The target was a PemK family protein from the Rhizobium/Agrobacterium group.

Target sequence: MSREFRPGEVISYPYLWAWQQQRGETEGRKQRPVCVVIAIRSATDGNTHLALLAIATQPQTARIALEIPEIERKRAGLSDLKQCWIMVDEYNYDILERSWYIEPDQDILGRFSKPFMVKIARLFAEARGRTGRVSRLD

Starting binder sequence: SREEREKRENELVLQVLLQYADYSEEAYEVQQEIRRRRPGSRAARRLERRLREVYRILIRLFRRFNILFNADR

A model of the two together, with the target as the first chain:
């Protein structure tokens, strides 16, 4: 419980795309920014369940994504990117206390505003029937 | 109709996510205020009681999210 993530916080994470997992990959190829949508401690096991959305620099056809405006890129610590999108049609699921990929004292890159998180949450909810879940647990 | 049912369910998921975000922020703020108080003081005990209540709400919201969002969990 040393790290209290909140919705809208952005961290560096070796995100594993659903297509990569489908091909048998397990590690993610490189660090990329991800947004925390859910971080909740379960009363059952005391673990913190995470849902993480990828931030991509190229849009893909037939995907559900939201372009991140410049002001929000700045808030999230993404000012070095000219253009990026948050993907809402898949997420990585992880458990903070058991994660190989998140350090206990990991710093955030920044945090999206509440109004922008409302937009993300709406699109994520609308995509739920088409959303891919990628578990990072063994 | 099926379309109307799906819209209602998506709206319920959205409301759960927004409530979760609000209570997560409250939990953070209450924790910071507890750190400013002397342990065991009346003020600290009141804040700790509120924090436990907020955590119970967050757990309930998470359970509702799982039911609504990910039925194949």
């Amino acid at each position: 419980m040393s790290r209290e993530f909140r919705p809208g916080e952005v961290i560096s994470y070796p995100y594993l795309w659903a297509w990569q997992q489908q091909r048998g990959e397990t590690e993610g190829r490189k660090q990329r920014p991800v947004c925390v949508v859910i971080a909740i401690r379960s009363a059952t096991d005391g673990n913190t369940h995470l849902a993480l959305l990828a931030i991509a620099t190229q849009p893909q056809t037939a995907r559900i994504a939201l372009e991140i405006p410049e002001i929000e890129r700045k808030r999230a610590g993404l000012s070095d990117l000219k253009q990026c999108w948050i993907m809402v049609d898949e997420y990585n699921y992880d458990i903070l206390e058991r994660s190989w990929y998140i350090e206990p004292d990991q710093d955030i890159l920044g945090r999206f505003s509440k109004p922008f998180m409302v937009k993300i949450a709406r699109l994520f909810a609308e995509a739920r029937g088409r959303t891919g879940r990628v578990s990072r647990l063994d | 109709s099926r379309e109307e049912r799906e819209k209602r369910e998506n709206e319920l998921v959205l409301q759960v996510l927004l409530q979760y975000a609000d209570y997560s922020e409250e939990a953070y703020e209450v924790q910071q205020e507890i750190r400013r108080r002397r342990p065991g003081s009346r003020a600290a005990r009141r804040l700790e009681r509120r924090l436990r209540e907020v955590y119970r709400i967050l757990i309930r919201l998470f359970r509702r999210f799982n039911i609504l969002f990910n039925a194949d969990r």

All structures and binding outcomes described here were predicted computationally, and none was measured.

## Step 1: Y55R

Binder Y55, on helix 2, had no consistent contact with the target. Y55R was predicted to render the binder more potent than the starting design. The arginine formed a salt bridge with target E4, which probably outweighed the cost of lying near the positive charge of target R41. This variant became the template, the design on which further mutations were made.

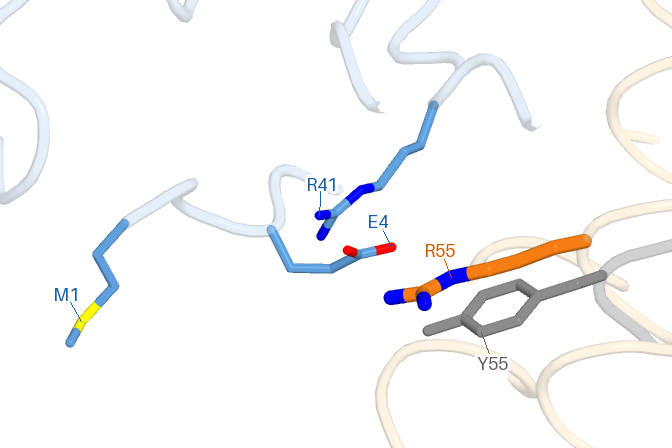
Y55R beside target M1, E4 and R41, with the old side chain in gray, the new one in orange and target residues in blue. These views use one predicted model apiece and draw its polar contacts as dashes; the text follows the consensus of the predictions, so the two can differ.

## Step 2: S24L

Binder S24, on helix 1, rested against P7 in a target loop. S24L was modelled as an affinity-reducing change and was not kept. The binder could no longer be placed reliably on the target, so its new contacts were unknown. One possibility was that leucine needed more room than the site offered.

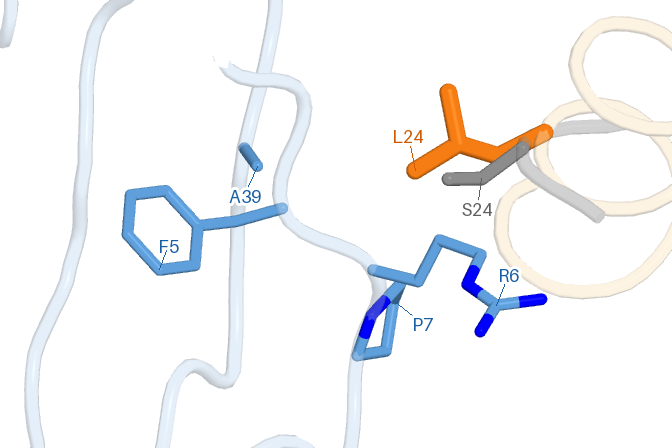
S24L with target F5, R6, P7 and A39.

## Step 3: Y20R

Binder Y20, on helix 1, lay against target P7, I38, A39 and I40 and hydrogen-bonded to the A39 backbone. With Y20R, predicted binding was essentially unaffected, and the template retained tyrosine. Arginine preserved the hydrogen bond and the I40 contact but gave up the other packing. Elsewhere, binder Y28 met target E4, while binder Q31 touched target M1 and hydrogen-bonded to the backbone of target S2. These gains may have offset the loss of the ring.

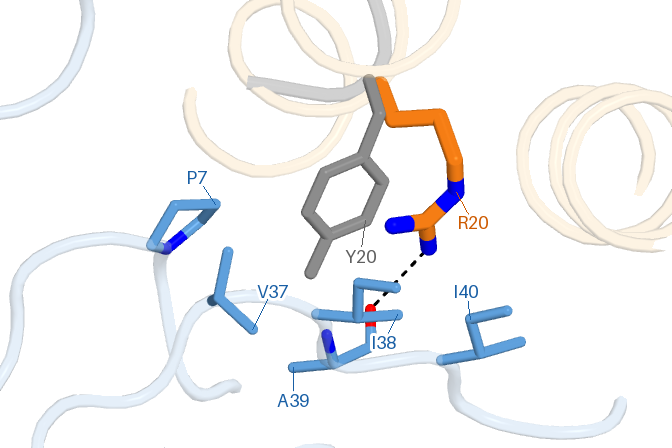
Y20R with target P7, V37, I38, A39 and I40.

## Step 4: L17G

Binder L17, on helix 1, contacted I38 in a target strand and A121 in a target helix. L17G was predicted to leave the binder far less potent than the template and was discarded. No reliable arrangement of the complex emerged. Glycine probably removed an important piece of the hydrophobic interface, and its flexibility may also have destabilized the binder helix.

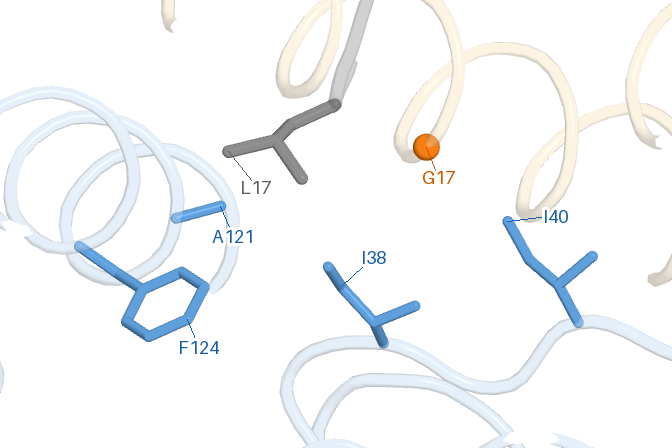
L17G with target I38, I40, A121 and F124.

## Step 5: I59T

Binder I59, on helix 2, sat against target S42 and A43, where a strand gave way to a loop. In the computed complex, I59T was an affinity-enhancing change, and it joined the template. Threonine hydrogen-bonded to the backbone of target A43, and binder N10 picked up a contact with target A125. A small hydroxyl-bearing residue probably suited this stretch because it could pair with a backbone group that isoleucine could only cover.

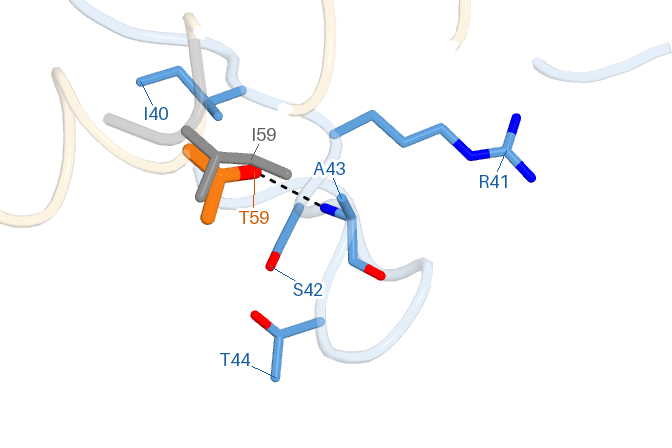
I59T with target I40, R41, S42, A43 and T44.

## Step 6: L68A

Binder L68, late in helix 2, made a backbone hydrogen bond to target R128. Modelled binding was about the same with L68A, so leucine stayed. Alanine only grazed R128, but binder A71 gained a backbone hydrogen bond to that residue, while binder N10 lost a contact with target E126. The leucine side chain appeared to contribute little, as might be expected of a residue interacting through its main chain.

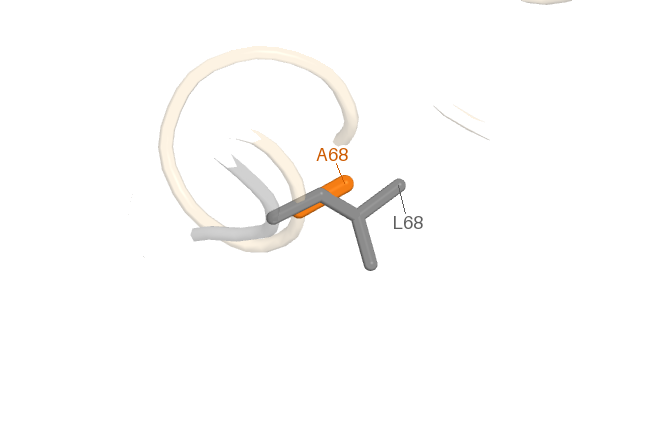
L68A, with no target residue near enough to be drawn.

## Step 7: E9I

Binder E9, on helix 1, formed a salt bridge with R128 in a target helix. E9I was predicted to make the binder far more potent and was carried forward. Isoleucine lay against R128, binder E6 took over the salt bridge, and binder F69 and A71 gained backbone hydrogen bonds to the same arginine. An arginine has a hydrocarbon stem as well as a charged tip, and the benefit plausibly came from giving it a nonpolar neighbor while other groups met its polar needs.

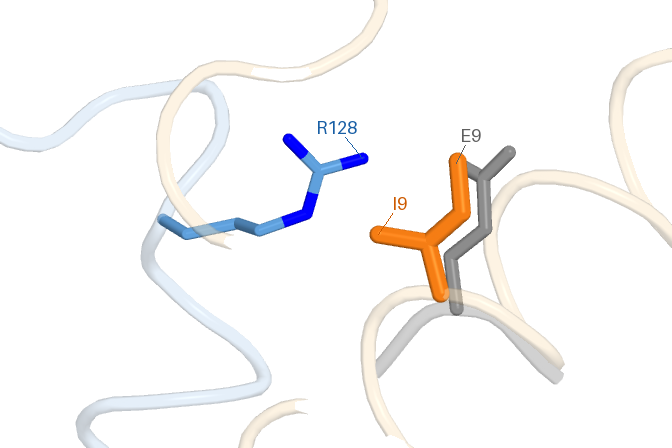
E9I with target R128.

## Step 8: R73Y

Binder R73, in the C-terminal loop, hydrogen-bonded to the backbone of target R128 and T131. R73Y was an affinity-reducing change in the prediction, and the template was left as it was. Tyrosine made no lasting contact with the target. Its rigid ring and single hydroxyl probably could not reproduce the flexible reach and multiple hydrogen-bond donors of arginine.

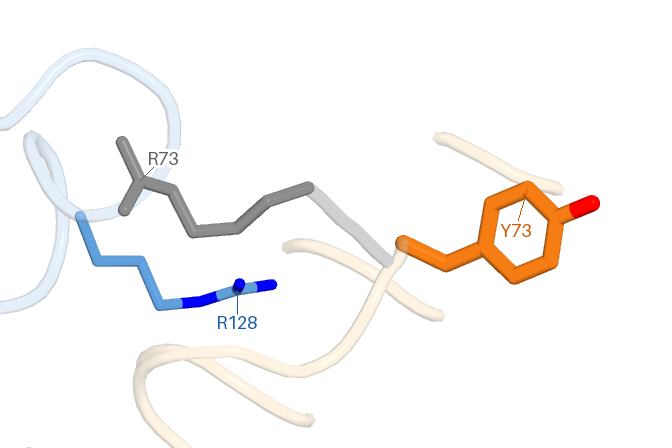
R73Y with target R128, the old binder being superimposed on the new pose.

## Step 9: F69S

Binder F69, on helix 2, nestled against target F124, R128 and T131 and made a backbone hydrogen bond to R128. Predicted binding suffered with F69S, which was not adopted. Serine kept only marginal contact with R128, and binder R73 lost its hydrogen bond to that residue's backbone. A new hydrogen bond between binder R63 and target T44 apparently did not compensate. The likeliest cause was the loss of the broad nonpolar surface of the ring.

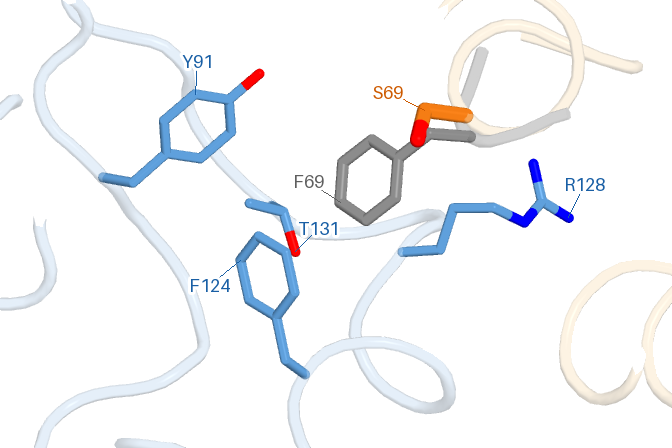
F69S with target Y91, F124, R128 and T131.

## Step 10: E25F+L68K

Binder E25, on helix 1, formed salt bridges with target R6 and R111, whereas binder L68, on helix 2, only brushed target R128. E25F+L68K was predicted to render the binder far less potent, and neither mutation was kept. The modelled complex was too uncertain for contacts to be assigned. Removing an acid from beside two arginines was a plausible cause, although this step alone could not separate the two mutations.

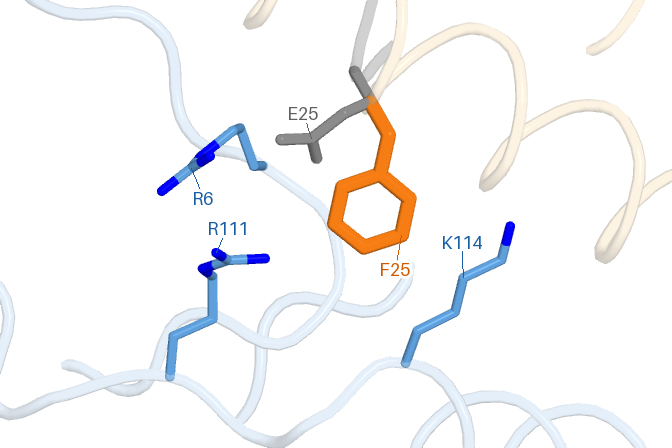
E25F with target R6, R111 and K114.

## Step 11: L14I

Binder L14, on helix 1, leaned on A121 and R122 of a target helix. L14I was computed to be an affinity-reducing change and was set aside. Isoleucine touched target R122 and A125 but not A121, and binder N10 lost its own contact with A125. Because the two side chains are equal in size, shape probably mattered: branching nearer the backbone seemed to fit this surface less well.

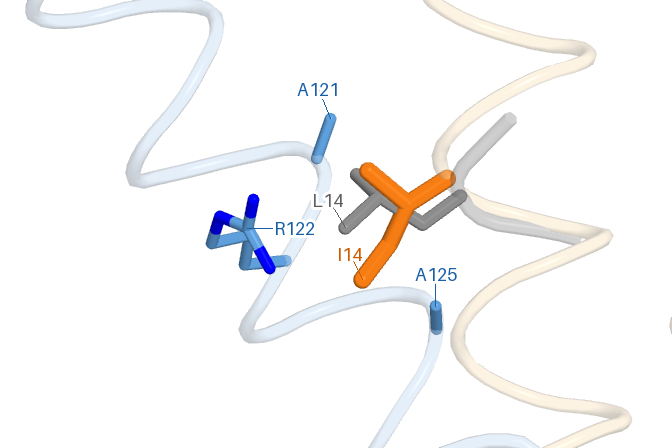
L14I with target A121, R122 and A125.

## Step 12: F69W

In the template, binder F69 still contacted target F124, R128 and T131 from helix 2. F69W left predicted binding essentially unchanged, and phenylalanine was retained. Tryptophan preserved those contacts and the backbone hydrogen bond to R128, and also reached target Y91. Taken with F69S, this suggested that the site rewarded an aromatic ring but offered little more for a larger one.

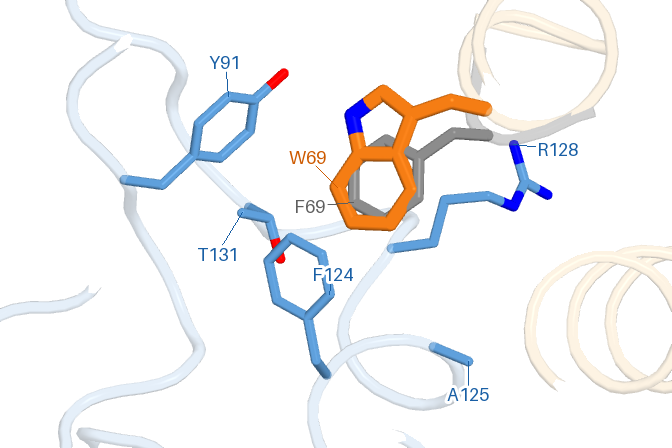
F69W with target Y91, F124, A125, R128 and T131.

## Step 13: S24F

Binder S24, the helix 1 residue next to target P7, was replaced this time by phenylalanine. S24F was predicted to make the binder far less potent and was dropped. The ring contacted target R6 and P7, but the salt bridge from binder R55 to target E4 disappeared, as did the backbone hydrogen bond from binder F69 to target R128. Bulk here may have shifted the whole binder, a reading consistent with S24L.

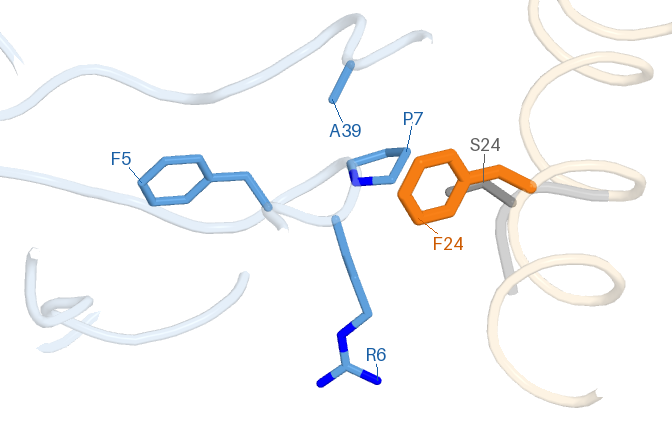
S24F with target F5, R6, P7 and A39.

## Step 14: E6R+Y20M

Both positions lay on helix 1. Binder E6 formed a salt bridge with target R128, while binder Y20 covered target P7, I38, A39 and I40 and hydrogen-bonded to the A39 backbone. E6R+Y20M was modelled as an affinity-enhancing change, and both mutations entered the template.

Binder R6 had little contact with target R128, and M20 rested on target I38 alone. Nearby, however, binder L17 reached target F124, binder A21 met target P7, and binder S24 took up hydrogen bonding to the target A39 backbone. Binder N10 lost its contact with target A125. The slimmer, more flexible methionine may have let the helix settle more closely, but neither mutation was tested alone, so neither could be given the credit.

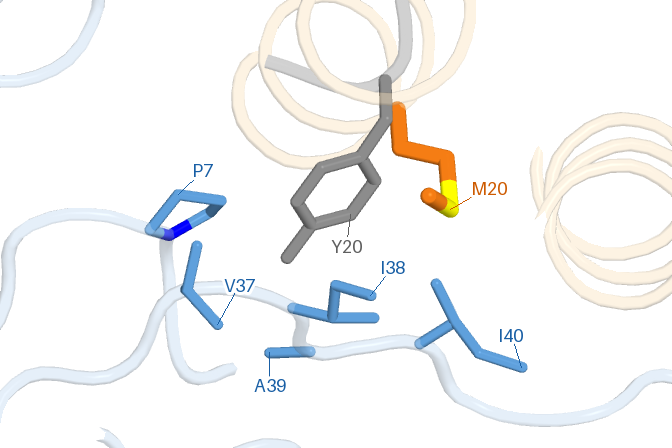
Y20M with target P7, V37, I38, A39 and I40.

## Step 15: E11L

Binder E11, on helix 1, formed a salt bridge with target R122. Computed binding was largely unaffected by E11L, and the template kept glutamate. Leucine found no stable partner on the target. The salt bridge therefore seemed dispensable, perhaps because ion pairs open to water often yield little net energy.

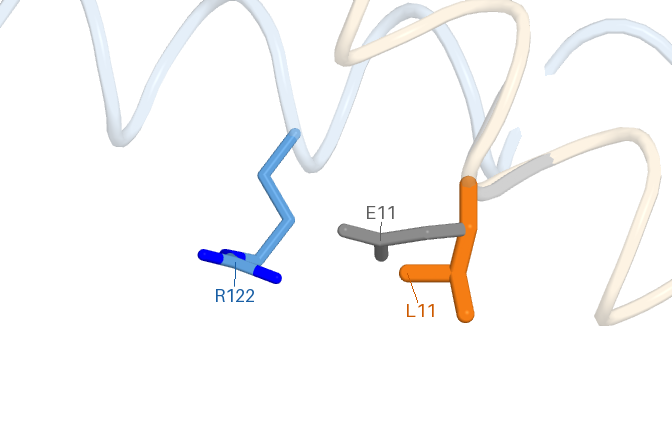
E11L with target R122.

## Step 16: L68K

In this template, binder L68 on helix 2 made a backbone hydrogen bond to target R128. L68K was predicted to leave the binder about equally potent and was not carried forward. Lysine made only glancing contact with R128, and binder Y28 lost a contact with target E4. As with L68A, the side chain appeared to matter little. This also pointed to E25F as the more likely source of the large loss in step 10, although the templates differed.

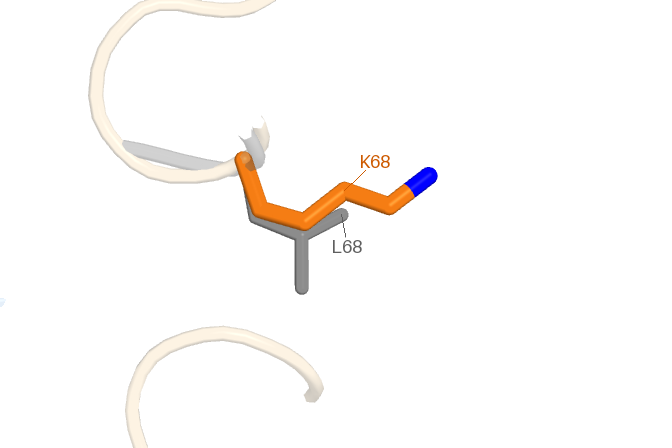
L68K, with no target residue near enough to be drawn.

## Final design

The best design overall was the template from step 14, carrying E6R+E9I+Y20M+Y55R+I59T. It was predicted to bind far better than the starting design, and its interface was modelled with confidence.

Final binder sequence: SREERRKRINELVLQVLLQMADYSEEAYEVQQEIRRRRPGSRAARRLERRLREVRRILTRLFRRFNILFNADR

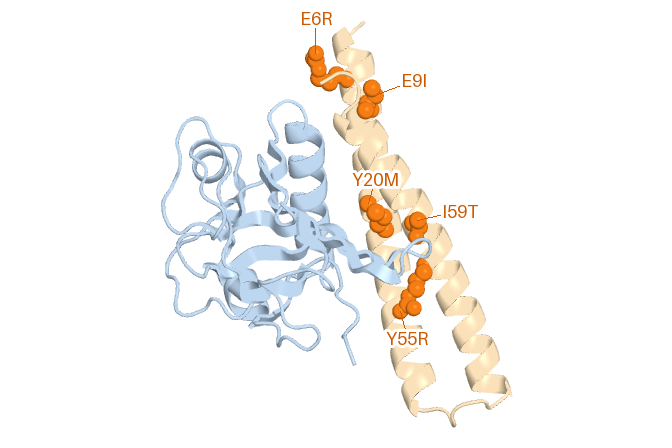
The whole final complex, with the target in pale blue, the binder in pale orange and side chains that differ from the start as orange spheres.

## What the predictions favored

The modelled interface centered on a hydrophobic face built from both binder helices. Binder V13, L14, L17 and L18 covered target V118, A121, R122, F124 and A125, while binder L17, M20, L58, F62 and F65 gathered around target I38 and I40. Several of these were never varied, so their roles rested on the structure alone. Among those tested, the predictions favored leucine at positions 14 and 17. Position 20 accepted different long side chains, with methionine favored in combination with E6R.

Around target R128, the predictions favored a nonpolar isoleucine at binder position 9, an aromatic ring at 69 and an arginine at 73 to reach the target backbone. Elsewhere they favored matched polar groups: arginine at binder position 55 for target E4, threonine at 59 for the target A43 backbone and, less directly shown, an acid at 25 for target R6 and R111. Binder positions 11 and 68 tolerated the substitutions tried.

The binder changes to avoid, according to the predictions, were bulky residues in place of S24, glycine at 17, β-branched isoleucine at 14, a small polar residue at 69, tyrosine at 73 and probably loss of the negative charge at 25.